Client: My target is endoribonuclease YbeY from a Pseudobdellovibrionaceae bacterium: MQALVVNHSIVRINSKNIQNILDYIVKFLVQKKALKNVKKLRKSEVTLVFISAARMKAMNFKYREKNYATDILSFEPSSADSLGDLVLCPSVLKKQAKQNGHSLDYEILYMLIHGLLHLLGYDHENSLAAEKKMFGLQDRLFSQLTEAKINLHLTHVNRRRSQ

My starting nanobody, numbered sequentially along the chain, is: QVQLQESGGGLVQPGGSLRLSCAASGDVSGILAVGWYRQSPGKQRELVATILSSGSTYHVYSVKGRFTISRENAKNAWYLQMNSLKPEDTGVYYCHALYYTDGDSWGQGTQVTVSS

Structure prediction before any mutation:
Amino acid sequence: MQALVVNHSIVRINSKNIQNILDYIVKFLVQKKALKNVKKLRKSEVTLVFISAARMKAMNFKYREKNYATDILSFEPSSADSLGDLVLCPSVLKKQAKQNGHSLDYEILYMLIHGLLHLLGYDHENSLAAEKKMFGLQDRLFSQLTEAKINLHLTHVNRRRSQ
Amino acid sequence: QVQLQESGGGLVQPGGSLRLSCAASGDVSGILAVGWYRQSPGKQRELVATILSSGSTYHVYSVKGRFTISRENAKNAWYLQMNSLKPEDTGVYYCHALYYTDGDSWGQGTQVTVSS
């Protein structure tokens, strides 16, 4: 799976580490036999768009009629070569990370796992069993990735200023 | 910002088809999403369909399966193919560009009339 990162936010995004995390998630899902079509998935592209709160608010209003910036939106593909788009708002995720007591990088990781499972056809809307299956995979992936010796620096913060 | 110009509207019978076009002048590299909106008489402007710069699409429930939004990258043009048209699809159709940064752009609209 190839990740295409489009960053129009003030947060610097490490596209290489994003790609490595997506490769790990795919490998994990293949090993658990949780994927419907591994061959299609290996050839697919996912687009990750990082935008400001103002742009996310405009999108969320446009598509969901909700007048606030949300953390993530997902869009289904129009072609067989695409898995779709995940549109993320780092400023909202930063606020959520603070509330949840973990780093922005961990919040982005959580959202990437969540969004990817949605694009892969996991859904919690139709039954409690589907909900448990999706959140169970999400929690295992998050735990595995945070315990693995994988570089989870997904963002670059200007720490040289020590402000 | 780009200037948007719609074309392809007209009068058509129920069950008929139309293809709307939206052409952009200027640099389109800053566009996050293009959408088609419509405004029926006496109603507010409403989203019909959208396409992201990546090609991912969204169609509202009332047009899903009948309308298809698409893009032609070489011409900086977007299309709305409208099939199985119904009288309730009557209205002015607007092209809309949402930018990655602040701002948006609207076309001037094209009239679609579905009448039996």

Consultant: Every structure and binding outcome I describe is a computational prediction, not a measurement.

Client: I'm thinking about L98M for the binder. Worth it?

Consultant: Probably, yes. A gain in binding is predicted. Leu98, in CDR3, only grazes the target's helical residues Arg55, Ala58 and Met59, whereas Met98 rests against Ala58, Met59 and Lys62. The longer, more flexible side chain seems to reach this surface better. L98M enters the template, the best design so far, on which each new step builds.

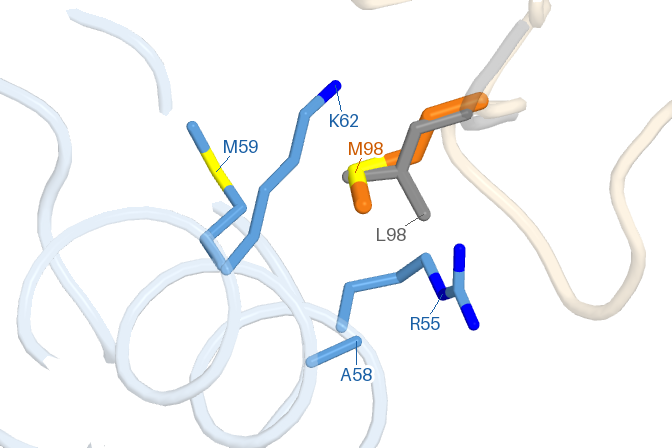
L98M beside target Arg55, Ala58, Met59 and Lys62, with the old side chain gray, the new one orange and target residues blue. In every panel, a dashed line is a polar contact in that particular model; the text follows the consensus of the predictions, so the two can differ.

Client: Can T50F be regarded as beneficial for engaging the target?

Consultant: No, it is predicted to be inconsequential. Thr50, in CDR2, touches and hydrogen-bonds to the target's Tyr63. Phenylalanine gives up the bond but lies against both Tyr63 and Phe75, so the loss and gain may cancel. The template keeps Thr50.

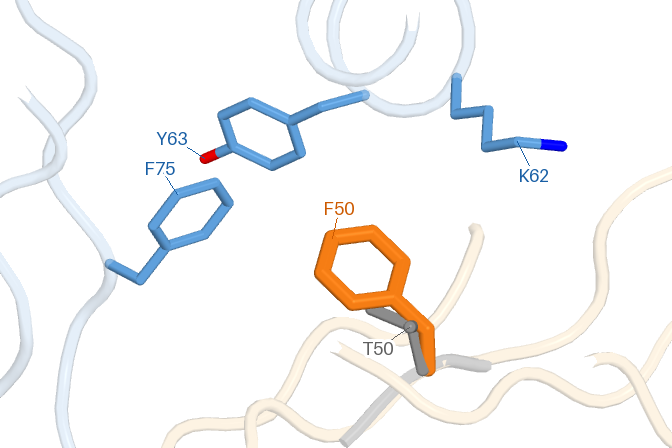
T50F with target Lys62, Tyr63 and Phe75.

Client: Is the L52N, Y99D variant worth synthesizing if I want tighter binding?

Consultant: No, it is predicted to bind far worse. In CDR2, Leu52 sits against the target's Phe75 and Asp85, while the backbone of CDR3's Tyr99 hydrogen-bonds to target Arg55. The variant has no reliable docked structure. Losing a hydrophobic partner for Phe75 is a plausible cause, but either mutation could be responsible, and both are dropped.

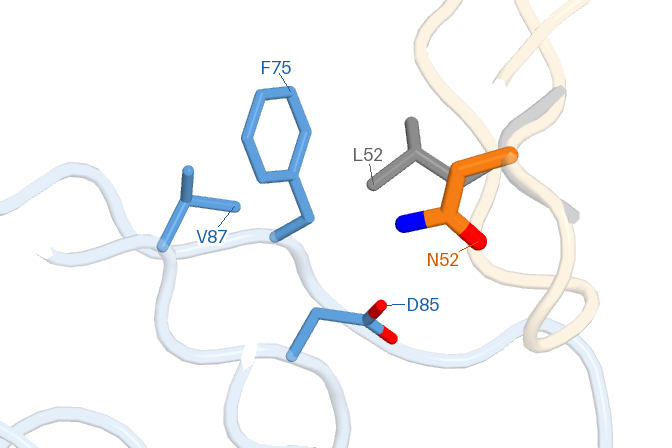
L52N overlaid on the template's pose, near target Phe75, Asp85 and Val87.

Client: Will L32N let the binder engage the target more strongly?

Consultant: No, much less strongly, according to the prediction. Leu32, in CDR1, leans on the target's Met59, and with asparagine there the binder cannot be placed with confidence. A polar amide is probably a poor partner for that greasy side chain. Leu32 stays.

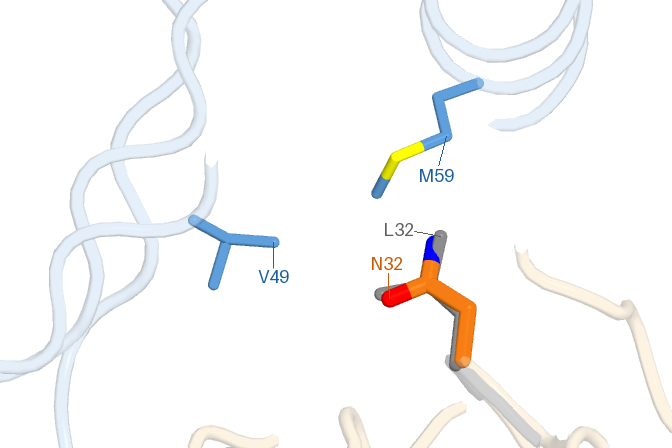
L32N overlaid on the template's pose, near target Val49 and Met59.

Client: How would binding shift if the binder took on Y100I?

Consultant: It is expected to weaken sharply. Tyr100, in CDR3, covers the target's Val6, His8 and Val49, and the isoleucine variant yields no dependable complex. Isoleucine is hydrophobic too, so I infer that the ring's reach or flat shape matters. Tyr100 is retained.

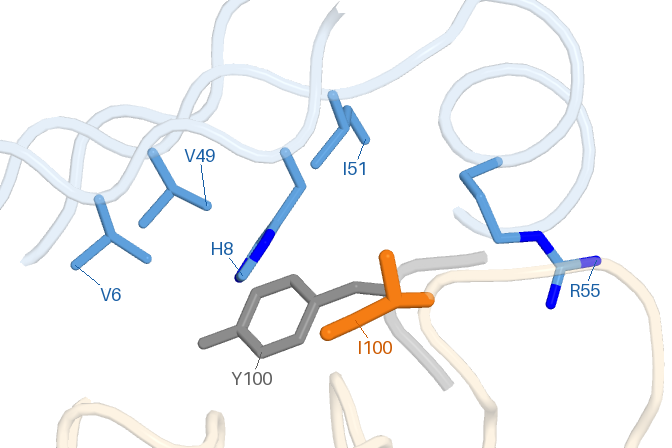
Y100I among target Val6, His8, Val49, Ile51 and Arg55.

Client: For the A33I, S54D variant, which way does binding move?

Consultant: Steeply downward, in the prediction. Ala33, in CDR1, just brushes the target's Tyr63, and Ser54, in CDR2, touches target Thr47 and hydrogen-bonds to Asp85. No trustworthy pose emerges for the variant. Asp54 could repel Asp85, or Ile33 could be too bulky; this step cannot separate the two. Neither is kept.

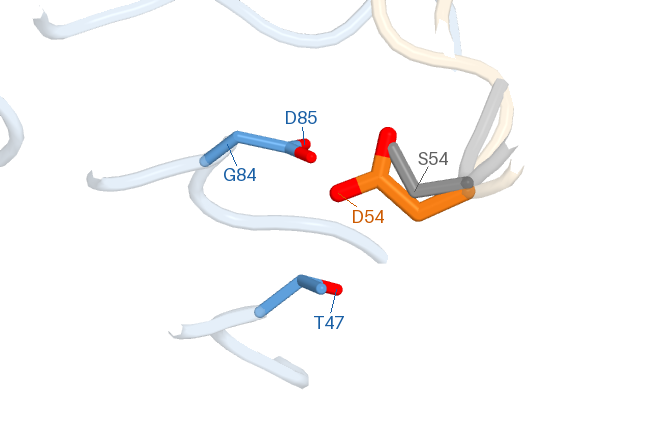
S54D overlaid on the template's pose, near target Thr47, Gly84 and Asp85.

Client: I'm considering L32M with T101D. Worth it?

Consultant: Probably, yes. Binding is predicted to improve. Met32 keeps leucine's nonpolar contact with the target's Met59. In CDR3, Thr101's backbone hydrogen bond to target Arg55 gives way to a bond from Asp101 to target His8, a suitable partner for a carboxylate. The credit belongs to the pair, and both join the template.

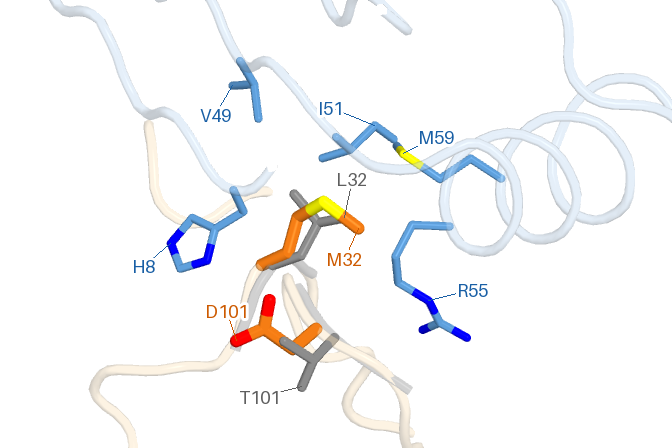
L32M and T101D with target His8, Arg55 and Met59.

Client: Can M32L with D101S be regarded as beneficial?

Consultant: No, it is predicted to be detrimental. Leu32 still meets the target's Met59, but Ser101 trades the His8 bond for a backbone bond to target Arg55, as threonine had. That suggests the His8 bond is useful, though methionine may also fit better at 32. The template keeps Met32 and Asp101.

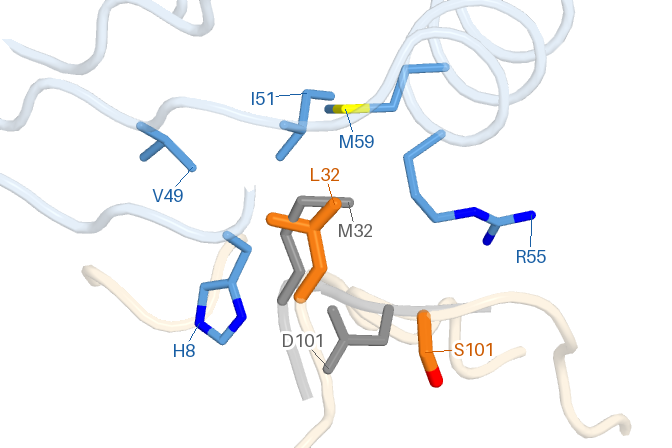
M32L and D101S with target His8, Arg55 and Met59.

Client: Is S56Q with D102S worth synthesizing for tighter binding?

Consultant: Yes, likely worth it, as stronger binding is predicted. Ser56, in CDR2, touches the target's Phe75 and hydrogen-bonds to Asp85. Gln56 leaves Phe75 but bonds to Asp85, Ser82 and the backbone of Ser78, while nestling against Gly84 and Asp85. The binder's Thr57 also gains a backbone bond to Ser78.

Position 102, in CDR3, hardly reaches target Arg55 with either residue. The long amide's network in this polar patch is therefore the likelier explanation, though it is not tested alone. Both mutations are carried forward.

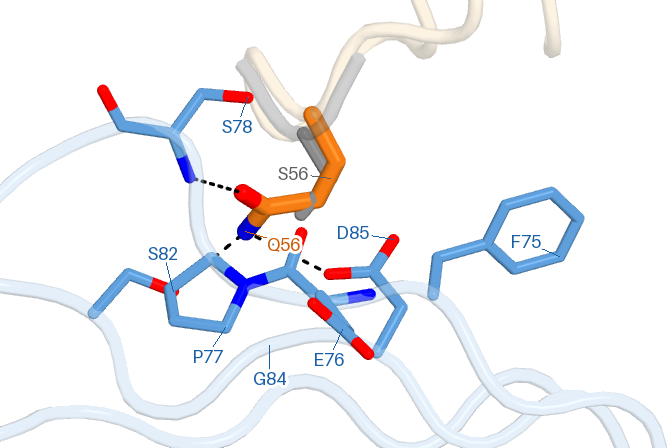
S56Q with target Phe75, Ser78, Ser82, Gly84 and Asp85.

Client: Will L52I with Q56N make the binder engage more strongly?

Consultant: No, far less strongly, the prediction says. Ile52 still contacts the target's Phe75 and Asp85. Asn56 keeps the bonds to Ser78, Ser82 and Asp85, but lies against Pro77 instead of Gly84 and Asp85. The binder's Ser54 loses touch with target Thr47, while its His96 gains contact and a hydrogen bond with target Lys62. These modest changes do not explain so large a fall. The template is unchanged.

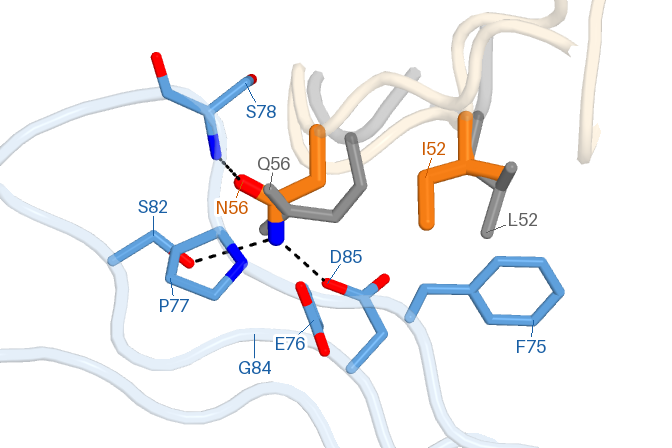
Q56N and L52I with target Phe75, Pro77, Ser78, Ser82, Gly84 and Asp85.

Client: How would binding shift with T50E?

Consultant: It would probably not shift; the prediction is about level. In the current template, Thr50 only skims the target's Lys62. Glu50 lies against that lysine, forms a salt bridge with it and hydrogen-bonds to target Tyr63. The binder's Met98 gains contact with target Arg55, but its framework Tyr37 loses Lys62. That loss, or the cost of stripping water from the charges, may offset the bridge. Thr50 remains.

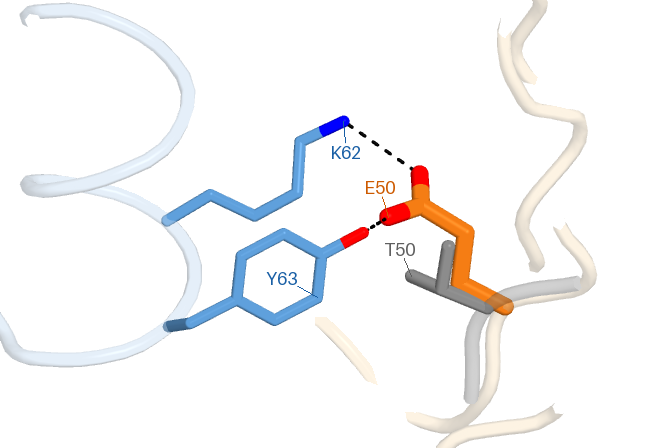
T50E with target Lys62 and Tyr63.

Client: For Y58N with G103E, what is the direction of any change?

Consultant: Downward, with a large predicted loss. Tyr58, in CDR2, rests on the target's Tyr63, and Gly103, in CDR3, is marginally in touch with target Arg55. In the variant the binder shifts, and Asn58 bonds to the backbone of the target's Asn100 instead. Glu103 finds no stable partner, and the binder's Tyr100 loses target Val49. Removing the contact between aromatic rings may unseat the binder, though Glu103 could contribute. Both are discarded.

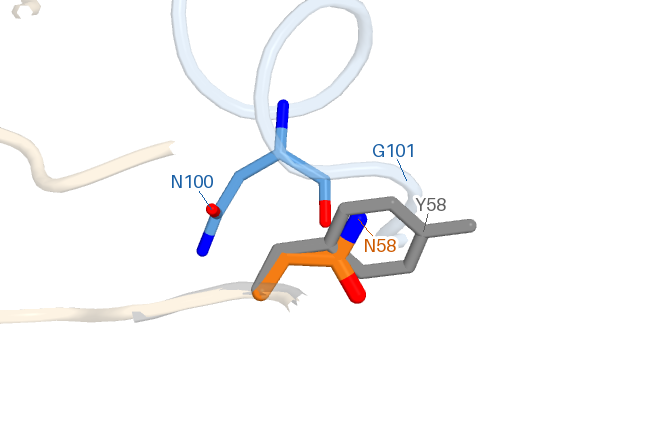
Y58N near target Asn100 and Gly101, with the old binder overlaid on the new pose.

Client: I'm thinking about L52H with Y58R. Worth it?

Consultant: Probably not; binding is predicted to fall heavily. Leu52's contacts with the target's Phe75 and Asp85, and Tyr58's with Tyr63, give way to a complex too uncertain to interpret. Both positions may prefer their original packing to more polar replacements, although neither is ever changed alone. The template keeps both residues.

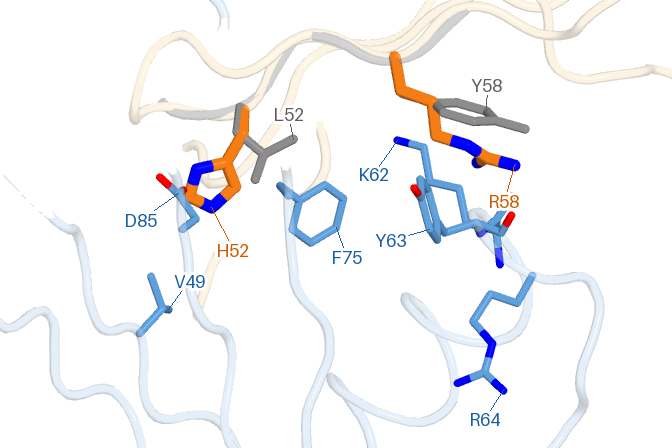
L52H and Y58R overlaid on the template's pose, near target Tyr63, Phe75 and Asp85.

Client: Can S54Y with G55A be regarded as beneficial?

Consultant: No, it is predicted to be strongly detrimental. Tyr54 keeps serine's contact with the target's Thr47 and adds Leu4 and Val6, but loses the bond to Asp85. Next along CDR2, Ala55 makes a backbone bond to target Ser78, which glycine scarcely touched.

Elsewhere, the binder's Gln56 loses its bond to Asp85, Thr57 its backbone bond to Ser78, and Tyr37 its contact with Lys62. The added bulk seems to disturb a polar network worth more than the new packing. Neither mutation is adopted.

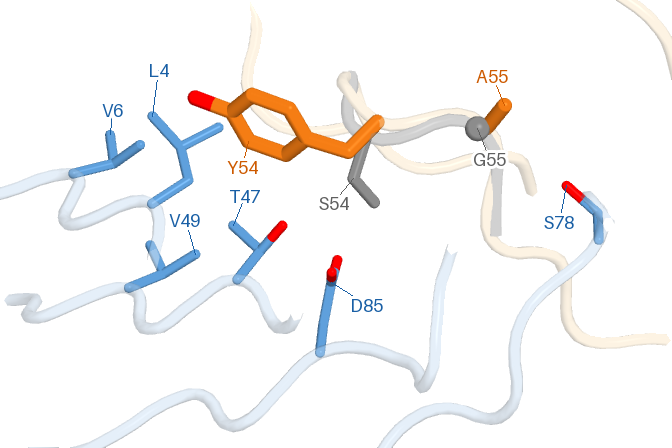
S54Y and G55A with target Leu4, Val6, Thr47, Ser78 and Asp85.

Client: Is Y99S with D101S worth synthesizing?

Consultant: No, the prediction is for much worse binding. In the template, Tyr99's backbone bonds to the target's Arg55 and Asp101 bonds to His8; the variant has no convincing binding mode. Ser101 was compatible with a docked structure earlier, alongside Leu32, which casts suspicion on Y99S. Perhaps the ring supports CDR3's shape, since a backbone bond alone does not explain a need for tyrosine. The template stands.

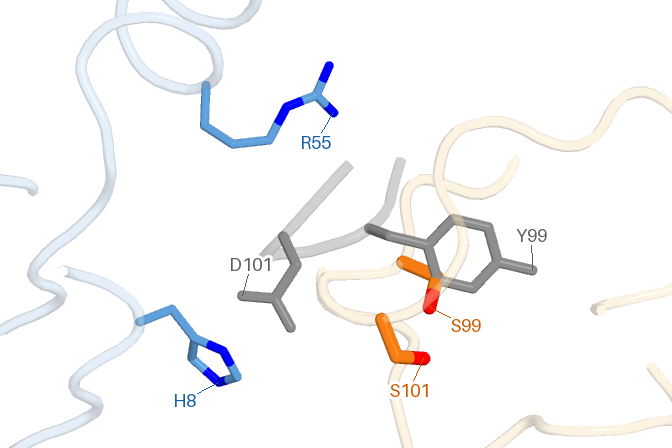
D101S and Y99S overlaid on the template's pose, near target His8 and Arg55.

Client: Will D101H with S102V let the binder engage more strongly?

Consultant: No, it is expected to engage far less strongly. Asp101 bonds to the target's His8 and Ser102 only fringes Arg55, but the variant's placement is unresolved. Histidine may suit these neighbors less than a carboxylate does, or branched valine may strain the loop. Both are left out.

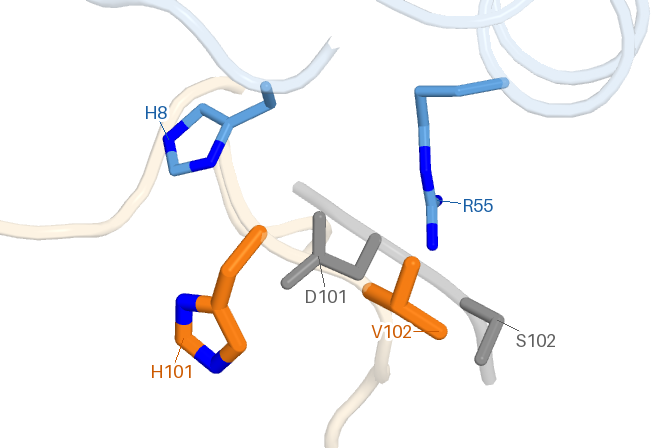
D101H and S102V with target His8 and Arg55.

Client: Which design comes out best overall?

Consultant: The template carrying L32M, S56Q, L98M, T101D and D102S. It is predicted to bind far better than the starting nanobody, with a confidently modelled interface.

Its sequence is: QVQLQESGGGLVQPGGSLRLSCAASGDVSGIMAVGWYRQSPGKQRELVATILSSGQTYHVYSVKGRFTISRENAKNAWYLQMNSLKPEDTGVYYCHAMYYDSGDSWGQGTQVTVSS

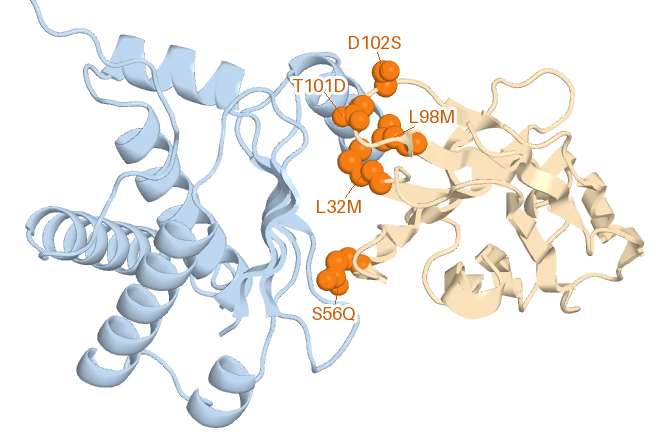
The final complex, with the target pale blue, the binder pale orange and side chains that differ from the start as orange spheres.

Client: So what does this target want from a binder?

Consultant: The predictions favor nonpolar cover for the target's helical face. The binder's Met32 and Met98 meet Met59, Tyr37 and Leu47 meet Lys62, and Tyr58 meets Tyr63. They also favor Leu52 against target Phe75, and the ring of Tyr100 over target Val6, His8 and Val49.

Around the target's Ser78, Ser82 and Asp85, they favor neutral hydrogen-bonding side chains, with a small serine at binder position 54, a longer glutamine at 56 and support from Thr57. In CDR3, Asp101 pairs with target His8, while Tyr99's backbone and a salt bridge from Asp104 hold target Arg55.

They argue against asparagine at binder position 32 and isoleucine at 100. With less certainty, because those mutations came in pairs, they also argue against replacing Leu52, Tyr58 or Tyr99, or putting bulk or negative charge at 54. Position 50 accepts aromatic or acidic residues without predicted gain, so an added contact is not enough in itself.